# Reading a nanobody interface through its mutations

The target is a plasmid pRiA4b Orf3-like domain-containing protein from Gammaproteobacteria.

Target sequence: MIHTIHLKLLDGMNANHAWGCSIELPSDFSLEEVHLAIQNALEFDDDHMYEFSISNSIRGKNVSEYTCDSDEIYKTTIENILESSKGKKIYYLFDYGDNWVFQISRSRKKPFTAELDTFYPRVIDESGVKPIQYPDWEE

Starting nanobody, numbered sequentially like the target: EVQLVESGGGLVQTGDSLRLSCAASGSIYSFSYMAWFRQAPGKQRELVARVFGATSTSYADFAKVRFTISRDTAKQTVYLQMSSLRPEDTAVYYCAVSRGPKDYWGQGTQVTVSS

Predicted structure:
């Protein structure tokens, strides 16, 4: 089954503009595969550590943390984290230096069977100004 | 942008093996998503195999035992090793890459398997 998630930029050293998108992805993607999908959507270099967290707010106490150096990042699926986070928010932090923070949420779109002529994961409904990981001097 | 060139197709007999290659060139970004699709005459194009990141591969049921996808990141190349080929594997095989919201497709390479 294909699930749709929303990704919304919340914070970052170079996060100067609002941005978000939706990603259609297999429901059994591990959090490591979700990380790769997010990096692909951002067109970032995947060159820093990351984590997922469940919390009431961006700065609130984390109920759960899934760091990139733990076995849990490979065992927990996107379906699992969406289910276990009901009533709370899911955050994705990339680069502890630049502090890129995104919120992940479930779309209201029903899960569906993968389309034959379609490459998943797939980025759709992109809005705002795409963030630049390493802006140059004239930007 | 990204340019994809498939090679390695041809006419083979039932039971033979064949290795398809797809070389990608263009911008400086690395391969995150690489896949092989195929289109048999009169059918819709369908996924054969996909590689995503370091650990994720996925295969269509018909390919799961007989085909292997792999990549060489240094050469920006993805491979499809096909073994125990059957006449129903006859199709045009397409390489595909996805980055951001955009998909890139090769022109395809013909594989024909005779009985």

All structures and binding outcomes here come from computational prediction rather than measurement.

## 1. Positions 33 and 100

Changing the binder's Y to R at position 33 and G to S at position 100 is predicted to be severely damaging. In the starting design, our first baseline, CDR1 residue Y33 rests against target N40, F119 and P121, while CDR3 residue G100 forms a backbone-to-backbone hydrogen bond with N40. The variant cannot be placed reliably on the target, so either mutation could be responsible. Neither is kept.

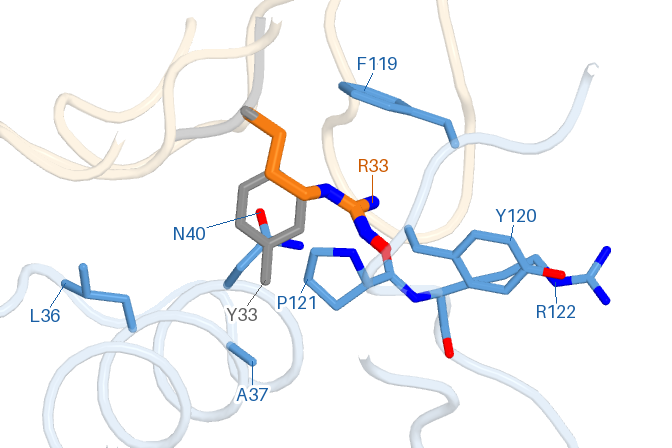
Y to R at binder position 33 near target N40, F119 and P121, with the old side chain gray, the new one orange and target residues blue. Throughout, dashed lines are the polar contacts of just the one model drawn; the text counts only contacts that most of the models share.

## 2. Positions 52 and 99

With F to L at position 52 and R to S at position 99, the variant ranks lower. In CDR2, L52 keeps the phenylalanine's contacts with target F29, E33 and L36 but loses A37 and P121. In CDR3, R99 had a salt bridge to target E43, whereas S99 only grazes N40. Either loss could matter, and the baseline stands.

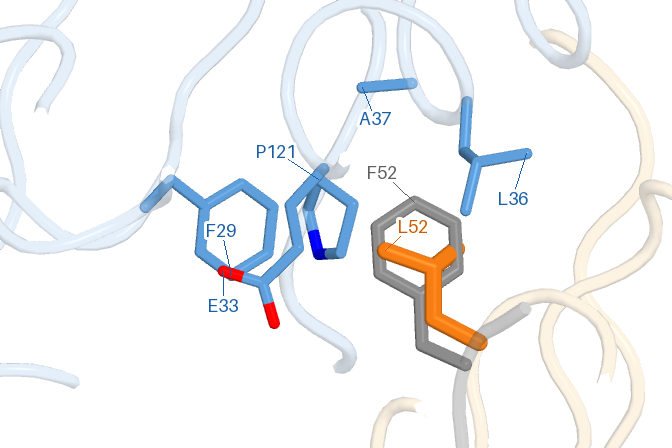
F to L at binder position 52 beside target F29, E33, L36, A37 and P121.

## 3. Positions 50, 52 and 100

Combining R to N at position 50, F to A at position 52 and G to T at position 100 has a strongly negative predicted effect. Binder R50 and F52 both lay against target F29, and the shorter replacements probably leave it less covered. Threonine may also strain the backbone at position 100. With no dependable model of the complex, these remain guesses, and the variant is dropped.

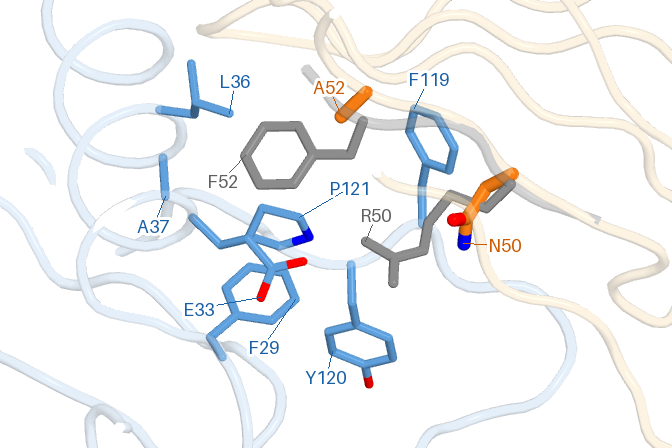
R to N at binder position 50 and F to A at position 52, overlaid on the baseline pose near target F29, L36 and P121.

## 4. Positions 29, 30 and 33

Three CDR1 mutations, Y to K at position 29, S to R at position 30 and Y to I at position 33, together rank higher. Binder I33 touches target N40, F119 and P121 as tyrosine did, and neighboring S32 gains a hydrogen bond to N40. Binder K29 now brushes target E43, while position 30 still has no stable partner. Positive charge may suit this acidic target loop, or isoleucine may fit more neatly. All three enter the baseline.

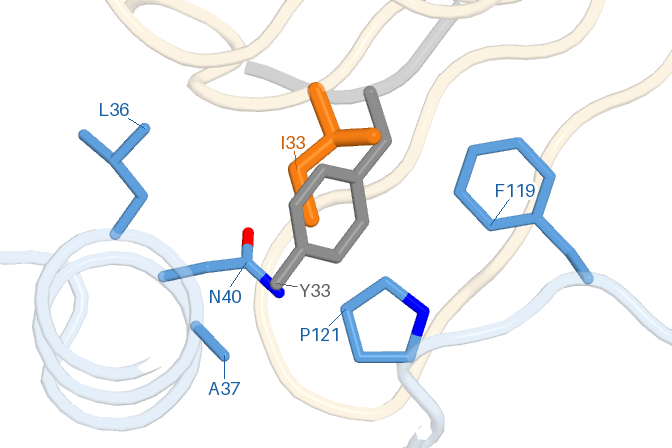
Y to I at binder position 33 against target N40, F119 and P121.

## 5. Position 101

P to R at position 101 is predicted to be advantageous. Proline touched target V123; arginine keeps that contact and extends to E126. Its long side chain plausibly helps by bringing positive charge toward the glutamate. Binder framework residue F37 also picks up contact with target D117. R101 is carried forward.

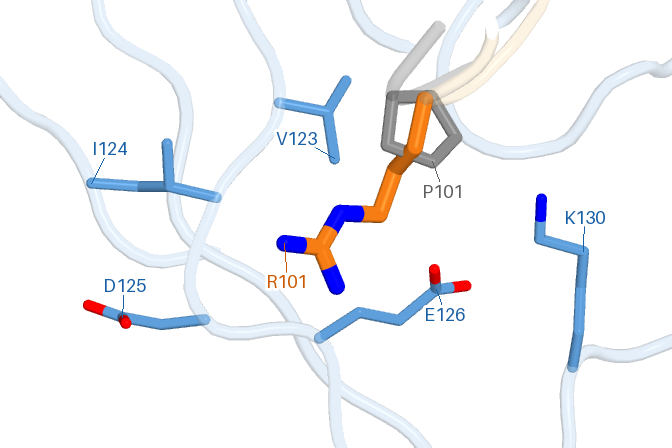
P to R at binder position 101 near target V123 and E126.

## 6. Position 98

S to Y at position 98, in CDR3, is predicted to be tolerated, with essentially no change in rank. Tyrosine retains contact with target F119, adds N40 and R122, and hydrogen-bonds to the V123 backbone. Binder F31 also engages target Q39 and N40, but binder G100 loses a hydrogen bond to N40. The gains and the loss may cancel, and the baseline keeps S98.

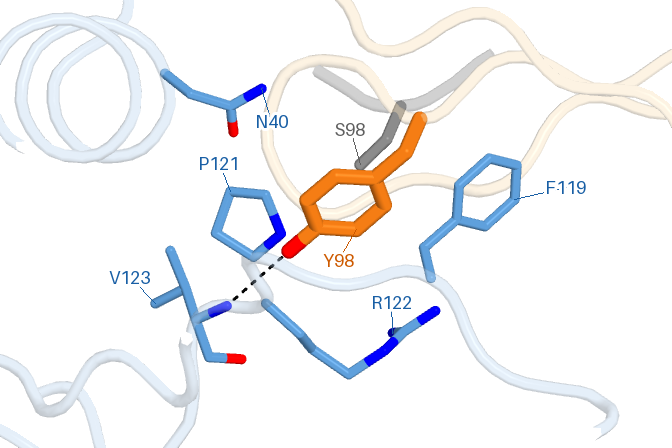
S to Y at binder position 98 among target N40, F119, R122 and V123.

## 7. Position 100

The variant with G to I at position 100 ranks lower. Isoleucine lies against target N40, P121, R122 and V123, but glycine's backbone hydrogen bonds to N40 disappear. Binder R101 leaves target V123 and E126 for the A41 backbone. Glycine permits close approaches and unusual backbone angles, so a branched side chain probably reshapes the loop at a cost that new packing cannot repay. G100 stays.

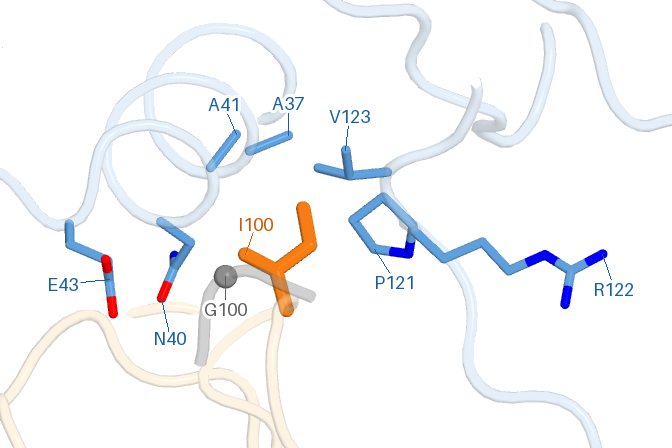
G to I at binder position 100 near target N40, P121, R122 and V123.

## 8. Position 52

On its own, F to L at position 52 has a strongly positive predicted effect. Leucine holds on to target F29 and L36 while giving up A37 and P121. Elsewhere, binder I33 gains contact with target N40, framework F37 shifts from target D117 to T118, and framework R45 forms a backbone-to-backbone hydrogen bond with D117. Binder G100 loses a hydrogen bond to N40.

The smaller hydrophobic side chain may let the whole nanobody settle better. This casts suspicion on the loss of R99 in variant 2, although the baseline has changed since then. L52 is adopted.

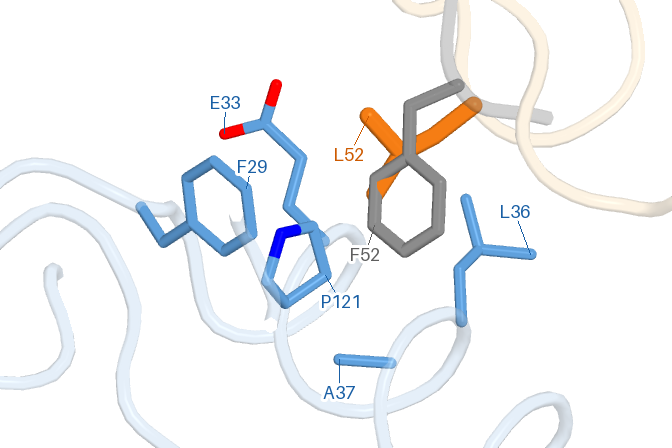
F to L at binder position 52 near target F29, L36, A37 and P121.

## 9. Positions 99 and 101

The predicted effect of R to A at position 99 with R to Y at position 101 is negative. Binder A99 loses the salt bridge to target E43 and only skims N40. Binder Y101 keeps target V123 and E126 and adds I124, but has no charge to offer. Binder R30 also loses a contact it had acquired with target D45. Removing positive charge near acidic residues is a likely cause, though the mutations cannot be separated. Both arginines remain.

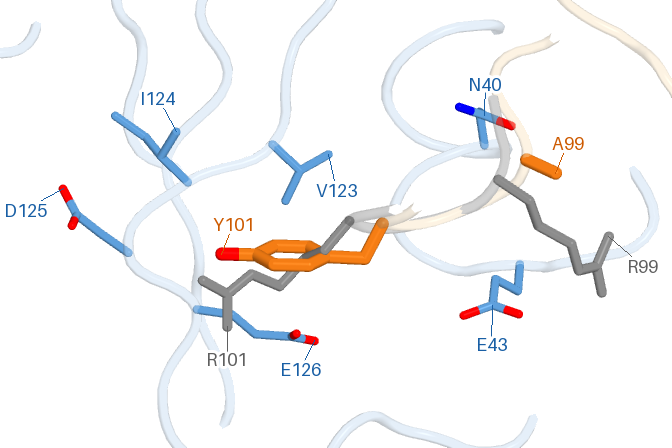
R to A at binder position 99 and R to Y at position 101 near target N40, E43, V123 and E126.

## 10. Position 98

S to I at position 98 ranks far lower. In this baseline, serine both touches target F119 and hydrogen-bonds to N40; isoleucine manages only the former. Binder R30, R99 and D103 also lose packing against target D45, E43 and F119, respectively. Because the larger tyrosine was tolerated earlier, size alone is an unlikely explanation. The missing hydroxyl, or branching close to the backbone, fits better. S98 is retained.

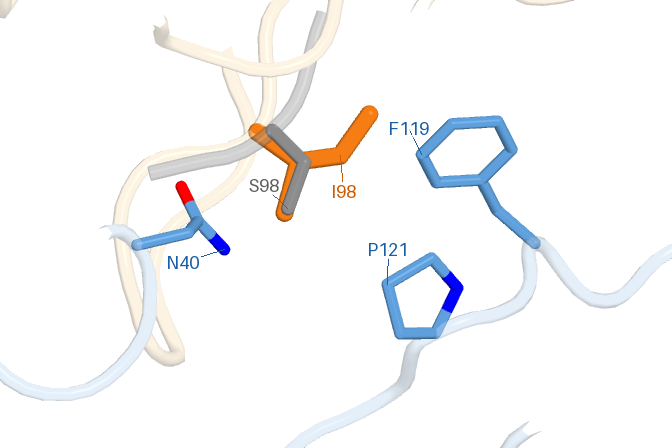
S to I at binder position 98 beside target N40, F119 and P121.

## 11. Position 56

S to Q at position 56, in CDR2, leaves the ranking about level. Serine hydrogen-bonds to target E33, while glutamine gives up that bond and spreads across E32, E33 and L36 on the helix. Broader packing seems to offset the lost bond, and the baseline is unchanged.

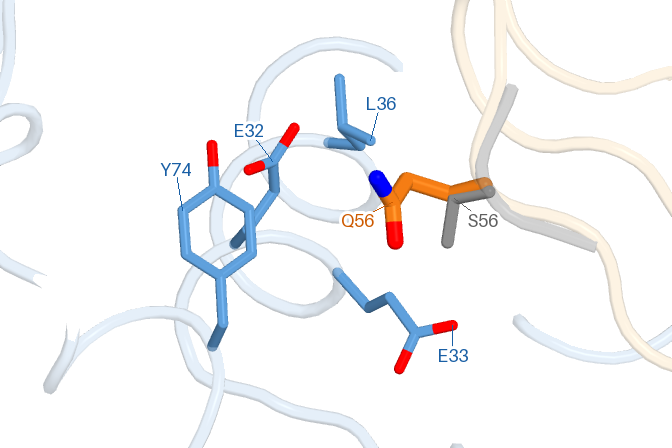
S to Q at binder position 56 along target E32, E33 and L36.

## 12. Positions 31 and 56

F to S at position 31 together with S to T at position 56 is predicted to be advantageous. Binder F31 had no lasting contact, but S31 touches target Q39 and hydrogen-bonds to the target's F44 backbone. Binder T56 covers E32, E33 and L36, as glutamine did, while also hydrogen-bonding to E32. Binder K29 gains packing on target E43 and a salt bridge to D45, and G100 regains its hydrogen bond to N40, although R30 loses packing on D45. Small hydroxyl side chains appear to suit both sites, but neither can claim the credit alone. Both join the baseline.

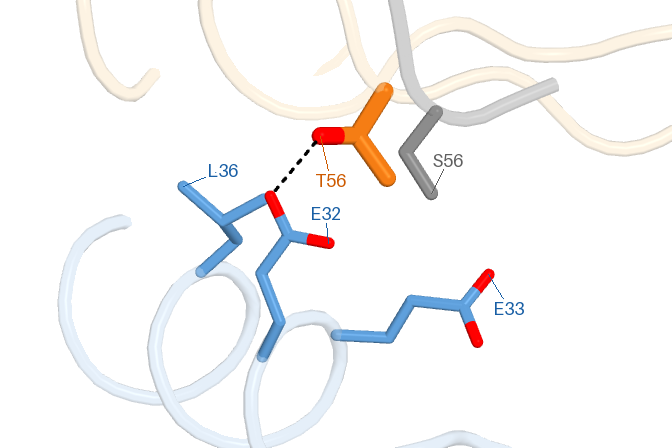
S to T at binder position 56 along target E32, E33 and L36.

## 13. Positions 31 and 100

Changing S to A at position 31 and G to R at position 100 is predicted to be damaging. Alanine still touches target Q39 but lacks the hydroxyl that bonded to F44. Binder R100 forms a salt bridge with target E126, yet sits near the like-charged K130 and loses the backbone-to-backbone bond with N40. Binder S98 also loses its bond to N40, and K29 and R99 lose packing on target E43. The new salt bridge apparently cannot compensate, and both mutations are discarded.

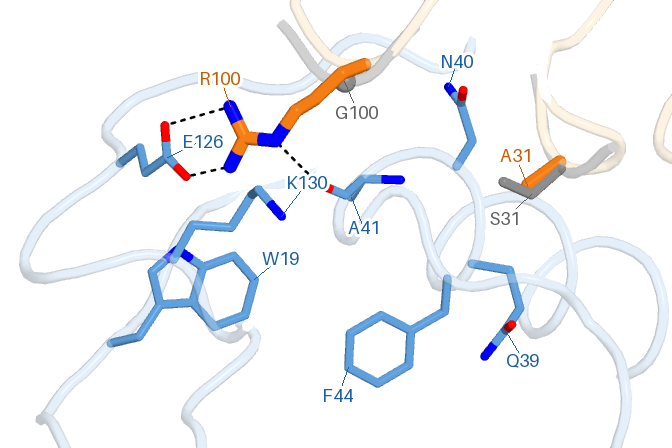
S to A at binder position 31 and G to R at position 100 near target Q39, N40, F44, E126 and K130.

## 14. Position 103

The predicted effect of D to Q at position 103 is neutral. Both side chains at this CDR3 site touch target F119, and glutamine adds a hydrogen bond to its backbone. An exposed bond may gain little over bonding to water. The baseline keeps D103.

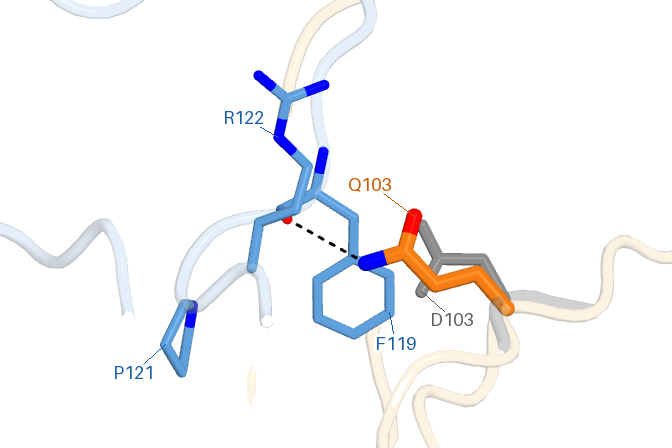
D to Q at binder position 103 beside target F119.

## 15. Position 33

I to R at position 33 ranks much lower. Arginine keeps the contacts with target N40, F119 and P121 and even hydrogen-bonds to the P121 backbone, though binder S98 loses its bond to N40. The contacts alone hardly explain so large a drop. Burying a charge against this largely nonpolar patch is a plausible cost, and one consistent with variant 1. I33 stays.

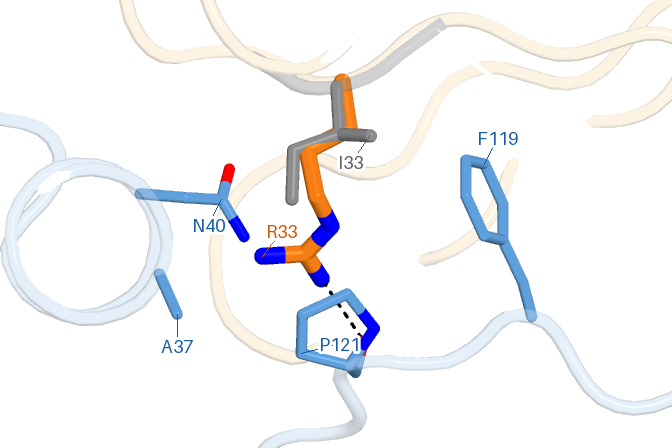
I to R at binder position 33 against target N40, F119 and P121.

## The resulting design

Variant 12 is the best overall, ranking far above the start with a confidently modelled interface. It carries K29, R30, S31, I33, L52, T56 and R101.

Final sequence: EVQLVESGGGLVQTGDSLRLSCAASGSIKRSSIMAWFRQAPGKQRELVARVLGATTTSYADFAKVRFTISRDTAKQTVYLQMSSLRPEDTAVYYCAVSRGRKDYWGQGTQVTVSS

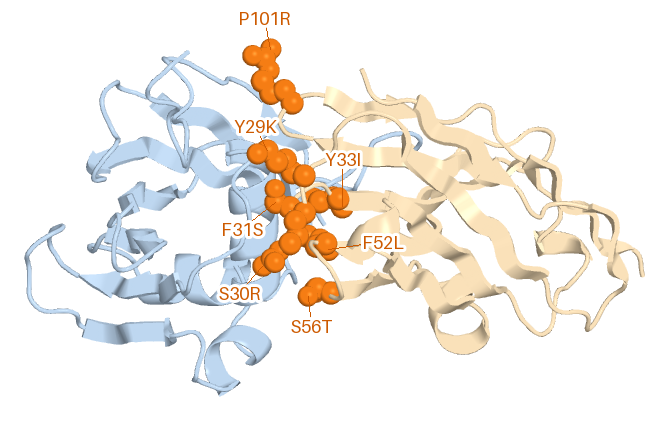
The final complex, with the target pale blue, the binder pale orange and side chains that differ from the start shown as orange spheres.

## What this target wants

The predictions favor close, largely nonpolar packing around target F119 and P121, supplied by binder I33 with A35, F37 and A96. Against target F29 and L36, they prefer leucine to phenylalanine at binder position 52. Framework R45 secures target D117 with a salt bridge and a backbone hydrogen bond.

Around target N40, the models favor glycine at binder position 100 and a hydroxyl at position 98, where serine suffices. Binder S31 and T56, favored as a pair, hydrogen-bond to the target's F44 backbone and E32.

Positive charge appears to belong at the acidic edges, with binder K29 and R30 at target D45, R99 at E43 and R101 at E126. Of these, only R101 is supported by a single mutation.

The predictions argue against arginine at binder position 33, isoleucine at 98, replacing G100 and removing both CDR3 arginines. They give little reward to added contacts that come at the expense of the hydrogen bonds around target N40.